A nanobody against a RelE/ParE family toxin

A phenylalanine on a strand near the start of the target offered a binder both a backbone to pair with and a ring to lean against. The target was a type II toxin-antitoxin system RelE/ParE family toxin from the Patescibacteria group, and the site spread from that strand onto a helical surface rich in leucine and lysine. Every structure and every change in binding described here was computed by a model, and none was measured.

Target sequence: MVYKFVLTKQAATDLRSLEKETVKRILKKLIWFEKQSEPLHYAKRLREPAAGDVRFRIGDYRAIALINHKQKRIEIVQIGHRREIYL

Starting nanobody: QVQLVESGGGLVQTGGSLRLSCAASGRTSSITGMGWFRQAPGKEREFVSSIVPSVGYTFYANSVKGRFTISRDNAKNTVYLQMNSLKAEDTAVYYCAAAVSLGGSFDSPEDYDYWGQGTQVTVSS

Predicted complex (target, then binder):
């Protein structure tokens, strides 16, 4: 039903390397996705081999996530610029 | 489990300042967000401010923006709320809260998993 978004250690590290206004925009958008009735509607499925199950688009940035269906969690594992994320 | 302990509340005159502290203990590595809420007598608990401790990014309710500052000390697993230019309408019990998710809404108490016992702030003229 309701999926909770969490940041992994790597995703937090990725965010700390970005400019503060970019981080604000990314966090606000991730929270916006989390609040939707179907957050995965806004995600694109990744095909194997891949760093995660889905990706979210946030302007020029991408957030790669693993979906934990049992715990109803979307785990953000990587965040980067579209030109620097190779999936 | 996460335990939260607030401190720093008290009586202060209008225009004064107070600094609240919230120390987290237990499984603090699971915390994704921390925040402050307040509740005045007869009112619903309202959002004041929040922080994403791993990144240091902060959010504020419009009513406190520019007057209150949330900050963190990750080594001590503690967040602070510096409250300046206090007004009578700031009088409330202030609660610290922690979430194990991004907390889909920083302003929704339902998305926070752990709560402190609260500390009273009273602003008098």
């Amino acid at each position: 039903m309701v999926y909770k978004f969490v940041l992994t250690k790597q995703a937090a590290t990725d965010l700390r390397s970005l400019e503060k206004e970019t981080v604000k925009r990314i966090l606000k958008k991730l929270i916006w996705f989390e609040k939707q009735s179907e957050p995965l509607h806004y995600a694109k499925r990744l095909r194997e081999p891949a760093a995660g199950d889905v990706r979210f688009r946030i302007g020029d940035y991408r957030a790669i996530a693993l979906i934990n269906h049992k715990q109803k969690r979307i785990e953000i594992v990587q965040i980067g610029h579209r030109r620097e994320i190779y999936l | 489990q996460v335990q939260l302990v607030e401190s720093g509340g008290g009586l202060v005159q209008t225009g004064g300042s107070l600094r609240l502290s919230c120390a987290a203990s237990g499984r603090t590595s699971s915390i994704t967000g921390m925040g402050w809420f307040r509740q005045a007598p007869g009112k619903e608990r309202e959002f004041v401010s929040s922080i994403v401790p791993s990144v240091g990014y902060t959010f504020y309710a419009n009513s406190v923006k520019g007057r209150f500052t949330i900050s963190r000390d990750n080594a001590k697993n503690t967040v602070y709320l510096q409250m300046n230019s206090l007004k009578a309408e700031d009088t409330a019990v202030y609660y610290c809260a922690a979430a194990v998710s991004l907390g889909g809404s920083f302003d929704s108490p339902e998305d926070y998993d752990y709560w402190g016992q609260g500390t009273q702030v009273t602003v008098s003229s």

Residues are numbered sequentially along each chain, without an antibody numbering scheme. At the start, the binder's Leu102 in CDR3 made a backbone-to-backbone hydrogen bond with that phenylalanine, the target's Phe5, and packed against Phe5, Leu7 and Leu30. Its neighbor Ser101 lay against the target's Lys4. In CDR2, Ser54, Val55 and Tyr57 met the helical surface. This design served as the current lead until a candidate displaced it.

1. The first candidate changed the binder's Ser54 to Tyr. The serine, in CDR2, had hydrogen-bonded through its backbone to the target's Arg16. Predicted affinity was about the same, and the starting design stayed. The model could not place this variant with confidence, so the tie said little about whether a ring fitted there.

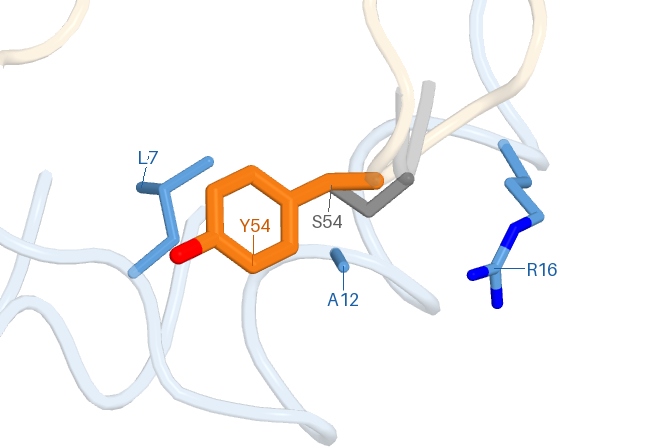
Ser54 to Tyr near the target's Leu7, Ala12 and Arg16, with the old side chain gray, the new one orange and target residues blue. In every panel, a dashed line is a polar contact in that particular model; some don't hold up in repeat predictions, and the text doesn't count them.

2. In CDR3, the binder's Gly104, which had no consistent contact with the target, was changed to Gln. Predicted binding was weaker, and the glycine stayed. No reliable pose emerged. Glycine can adopt backbone angles that other residues resist, so it may have been shaping the loop.

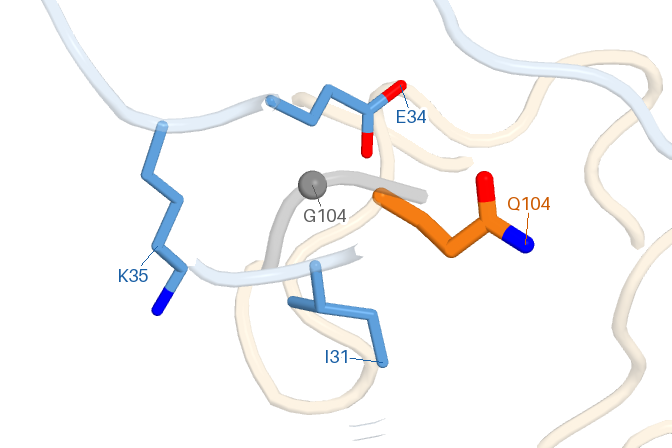
Gly104 to Gln, overlaid on the earlier pose, with the target's Ile31, Glu34 and Lys35.

3. The same non-contacting position was changed from Gly104 to Pro. This was expected to hurt and was set aside. The pose was again uncertain. Proline restricts the backbone severely, which fitted the idea that the loop needed glycine's freedom.

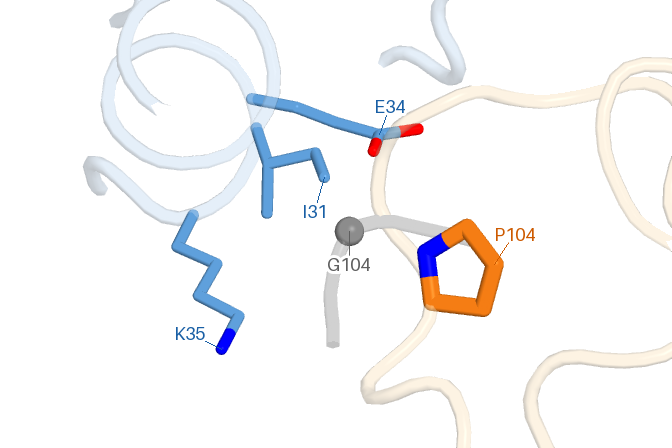
Gly104 to Pro, with the target's Ile31, Glu34 and Lys35.

4. Changing Gly104 to Glu put a negative charge at that position. Predicted affinity decreased, and the current lead stood. Here too the binder had no dependable placement. Since neutral, rigid and acidic replacements fared alike, losing glycine was a likelier cause than the charge.

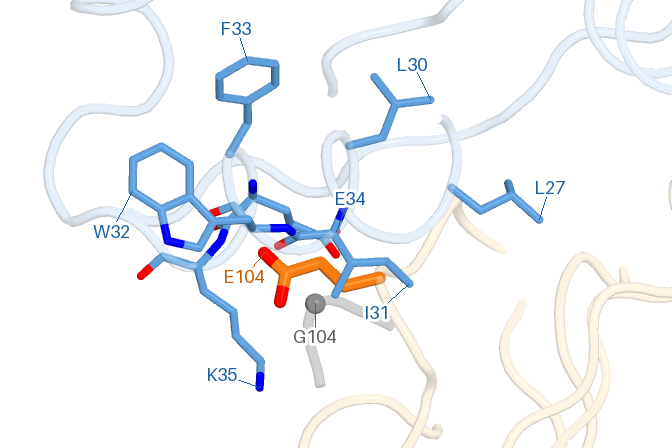
Gly104 to Glu, overlaid on the earlier pose, with target residues including Ile31, Glu34 and Lys35.

5. The next candidate changed Val100 to Leu in CDR3, where the valine only grazed the target's Val6. Predicted affinity increased, and this became the current lead. Leucine made no more of Val6, but the neighboring Ser101 gained a hydrogen bond to the target's Glu34. The benefit was plausibly indirect, with the longer hydrophobic side chain settling the loop.

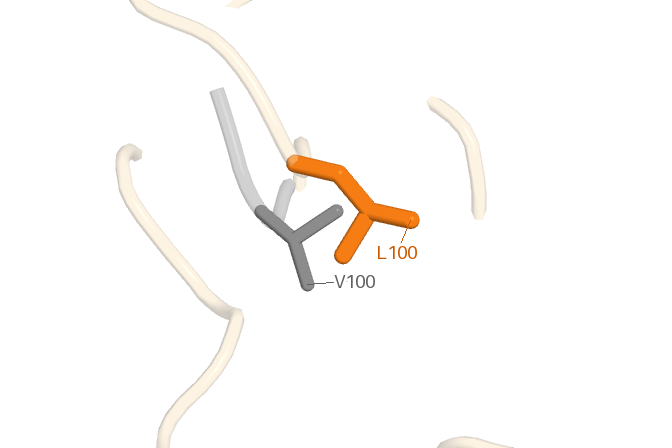
Val100 to Leu, with no target residue close enough to be drawn.

6. The binder's Ser105, a CDR3 residue that brushed the target's Ile31, was changed to Gly. The change was computed to be unfavorable and was dropped. Glycine kept no regular contact with the target. Beyond losing that light touch, a third consecutive glycine may have left the loop too loose.

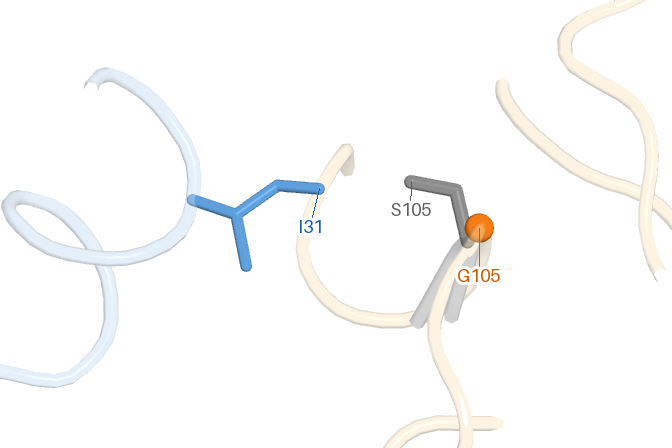
Ser105 to Gly beside the target's Ile31.

7. Then came Gly103 to Tyr, at a CDR3 position whose backbone hydrogen-bonded to the target's Glu34. Predicted affinity was lower, so the glycine remained. The binder took a different pose, with the backbone of Tyr103 bonding to the target's Lys28 instead. The original arrangement may have accommodated the ring poorly.

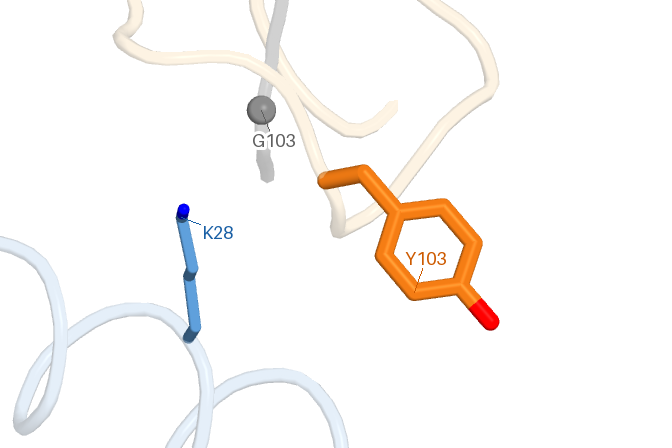
Gly103 to Tyr near the target's Lys28, with the old binder overlaid on the new pose.

8. Back in CDR2, Tyr57 was changed to Gln. In the current lead, the tyrosine lay across the target's Lys20, Val23, Lys24 and Leu27. Predicted binding was much stronger, and the candidate took over as the current lead, carrying Leu100 with it. Glutamine kept the packing against Val23, Lys24 and Leu27 and gave up Lys20. A slimmer, flexible polar side chain may have sat more easily among the lysines, although the contacts alone did not explain so large a gain.

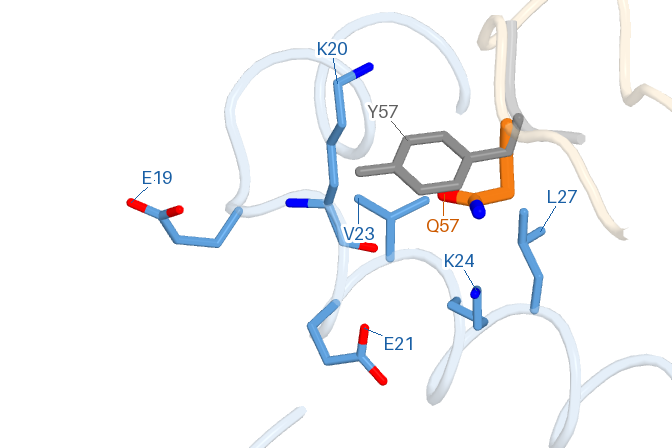
Tyr57 to Gln among target residues including Lys20, Val23, Lys24 and Leu27.

9. Ser54 to Tyr was tried again, now alongside Leu100 and Gln57, with the serine's backbone still bonded to the target's Arg16. This time predicted affinity fell sharply, and the change was discarded. As before, the model found no trustworthy pose. The earlier tie had been against a lower-ranked design, which perhaps had less to lose.

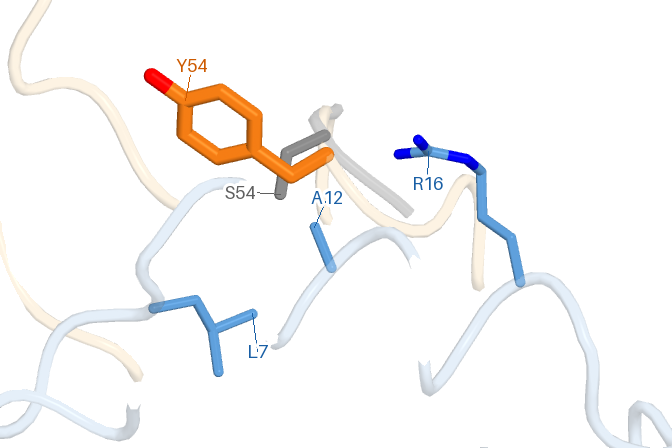
Ser54 to Tyr, overlaid on the earlier pose, with the target's Leu7, Ala12 and Arg16.

10. The binder's Gly103, with its backbone bond to the target's Glu34, was changed to Val. This was expected to hurt badly, and the current lead was retained. The complex could not be modelled confidently. Valine is much smaller than tyrosine, so the difficulty seemed to extend beyond large rings, perhaps to the backbone shape itself.

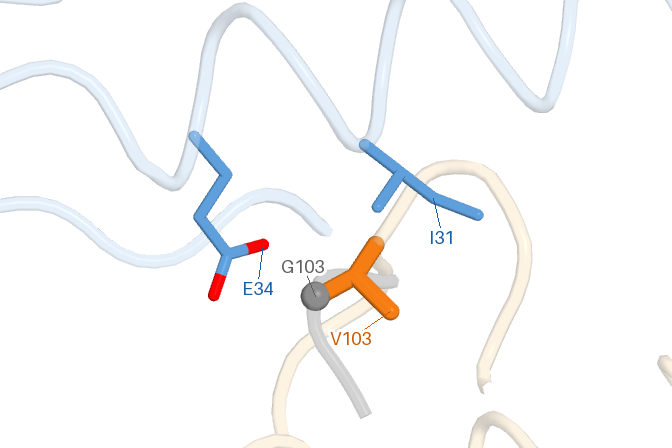
Gly103 to Val, overlaid on the earlier pose, with the target's Ile31 and Glu34.

11. This candidate changed Leu100 to Asp, where the leucine was only in light contact with the target's Val6. Predicted binding was weaker, and leucine was kept. Aspartate skimmed the target's Lys4 and Val6 but formed no salt bridge with the lysine. That suggested hydrophobic bulk was more useful here than an opposite charge.

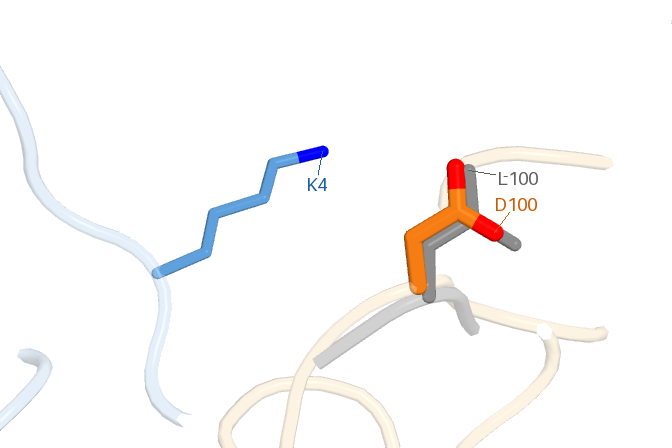
Leu100 to Asp near the target's Lys4.

12. At the CDR2 backbone bond to the target's Arg16, Ser54 was changed to Val. Predicted affinity was far lower, and serine stayed. Like tyrosine, valine left the pose unresolved. A small polar residue may have suited this turn, though without a pose the cause remained uncertain.

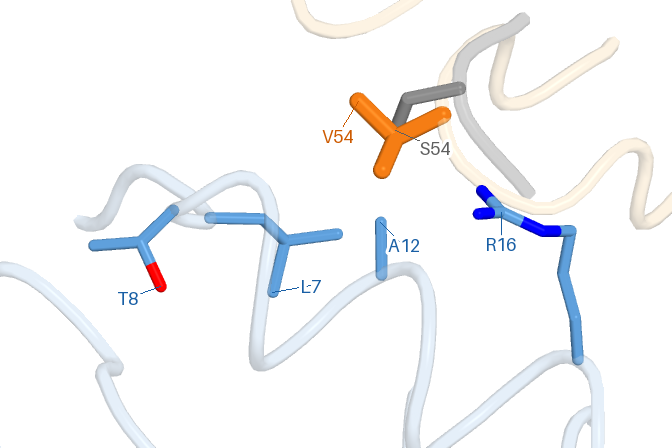
Ser54 to Val, overlaid on the earlier pose, with the target's Leu7, Thr8, Ala12 and Arg16.

13. In CDR3, Phe106 was changed to Leu. The ring had rested against the target's Lys28. Predicted affinity was essentially unchanged, and the current lead kept its phenylalanine. Leucine packed against the target's Ile31 instead, so one nonpolar contact apparently stood in for another.

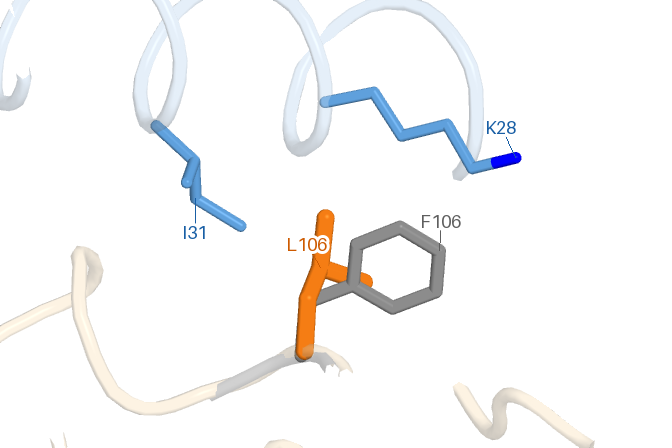
Phe106 to Leu, with the target's Lys28 and Ile31.

14. In CDR1, the change was Thr32 to Gln, at a residue that just reached the target's Val6. It was computed to be favorable, and the candidate became the current lead. Glutamine packed against Val6 and hydrogen-bonded to the backbone of the target's Leu7. Its extra length probably let the amide reach an exposed part of the strand that threonine could not.

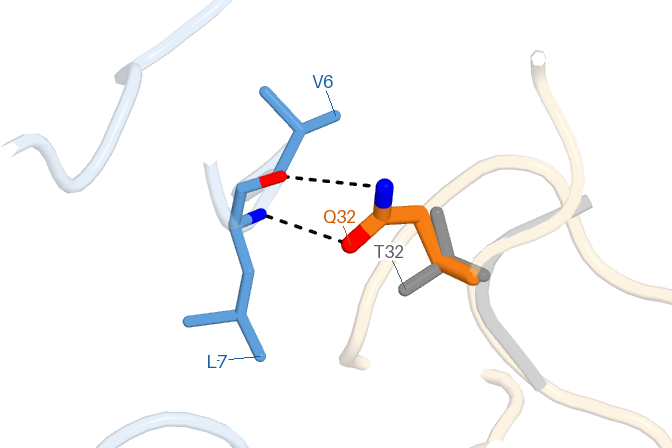
Thr32 to Gln beside the target's Val6 and Leu7.

15. With Gln32 in place, Gly103 was changed to Phe, at the backbone bond to the target's Glu34. Predicted binding was much weaker, and the change was not adopted. The bond disappeared, and the ring made only glancing contact with the target's Ile31 and Glu34, apparently a poor exchange.

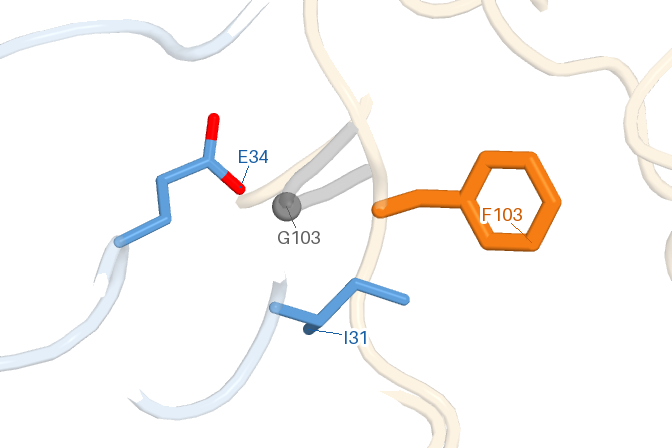
Gly103 to Phe, with the target's Ile31 and Glu34.

16. Gly103 to Tyr was also tried on this lead, where the glycine still bonded to the target's Glu34. Predicted affinity decreased steeply, leaving the current lead in place. Tyrosine preserved the backbone bond and packed against the target's Glu34 and Lys35, but the binder's Ser108 lost its hydrogen bond to Lys35. Keeping the Glu34 bond was therefore not enough. Taken together, the replacements suggested that a side chain here disturbed how the loop sat.

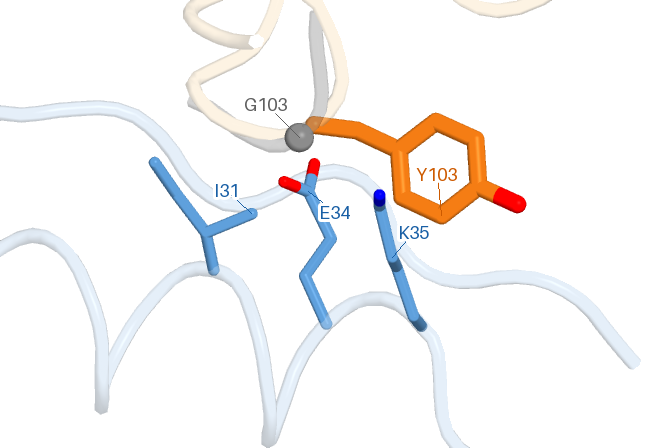
Gly103 to Tyr, with the target's Ile31, Glu34 and Lys35.

17. The binder's Phe59, which lay against the target's Lys24 and Lys28 from CDR2, was changed to Met. This was expected to hurt, and phenylalanine was retained. Methionine held no lasting contact, and the bond between Ser108 and the target's Lys35 was lost as well. A flat ring probably covered the lysines' hydrocarbon stems better than a flexible chain did.

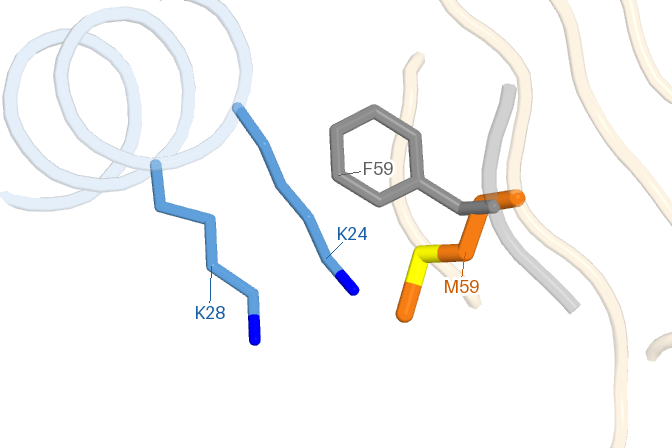
Phe59 to Met, with the target's Lys24 and Lys28.

The best design overall was candidate 14, which combined Val100 to Leu, Tyr57 to Gln and Thr32 to Gln. Its predicted affinity was far higher than that of the starting nanobody, and its interface was modelled with confidence.

Final nanobody: QVQLVESGGGLVQTGGSLRLSCAASGRTSSIQGMGWFRQAPGKEREFVSSIVPSVGQTFYANSVKGRFTISRDNAKNTVYLQMNSLKAEDTAVYYCAAALSLGGSFDSPEDYDYWGQGTQVTVSS

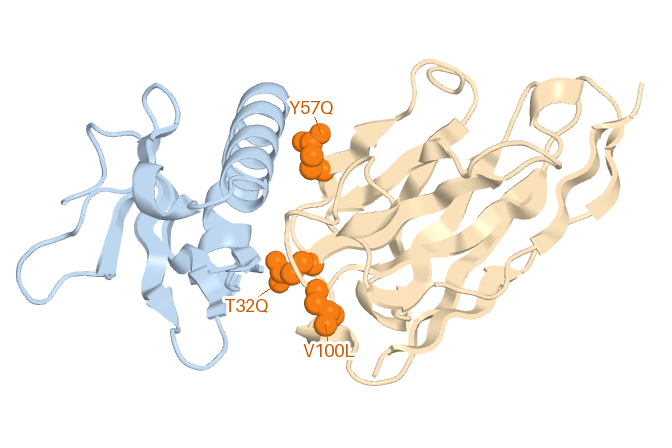
The whole final complex, with the target pale blue, the binder pale orange and the side chains that differ from the start as orange spheres.

Along the target's strand, the predictions favored a binder with Leu102 paired to the backbone of Phe5 and packed among Phe5, Leu7, Leu27 and Leu30, although that leucine was never varied. They also favored Gln32 reaching the backbone of Leu7, and a hydrophobic leucine at binder position 100.

On the helical surface, the favored binder had Ser54 bonded to Arg16, Val55 against Ala12 and Leu15, a slim polar Gln57 against Lys24 and Leu27, and an aromatic Phe59 over Lys24 and Lys28. Binder position 106 tolerated phenylalanine or leucine. The target's Glu34 took hydrogen bonds from Ser101 and the backbone of Gly103, while its Lys35 was held by Ser108 and a salt bridge from Asp111.

The predictions argued against replacing the binder's Gly103 or Gly104, and against tyrosine or valine at 54, methionine at 59, aspartate at 100 and glycine at 105. They favored keeping the small residues in the loops and choosing the side chains around them for reach and fit.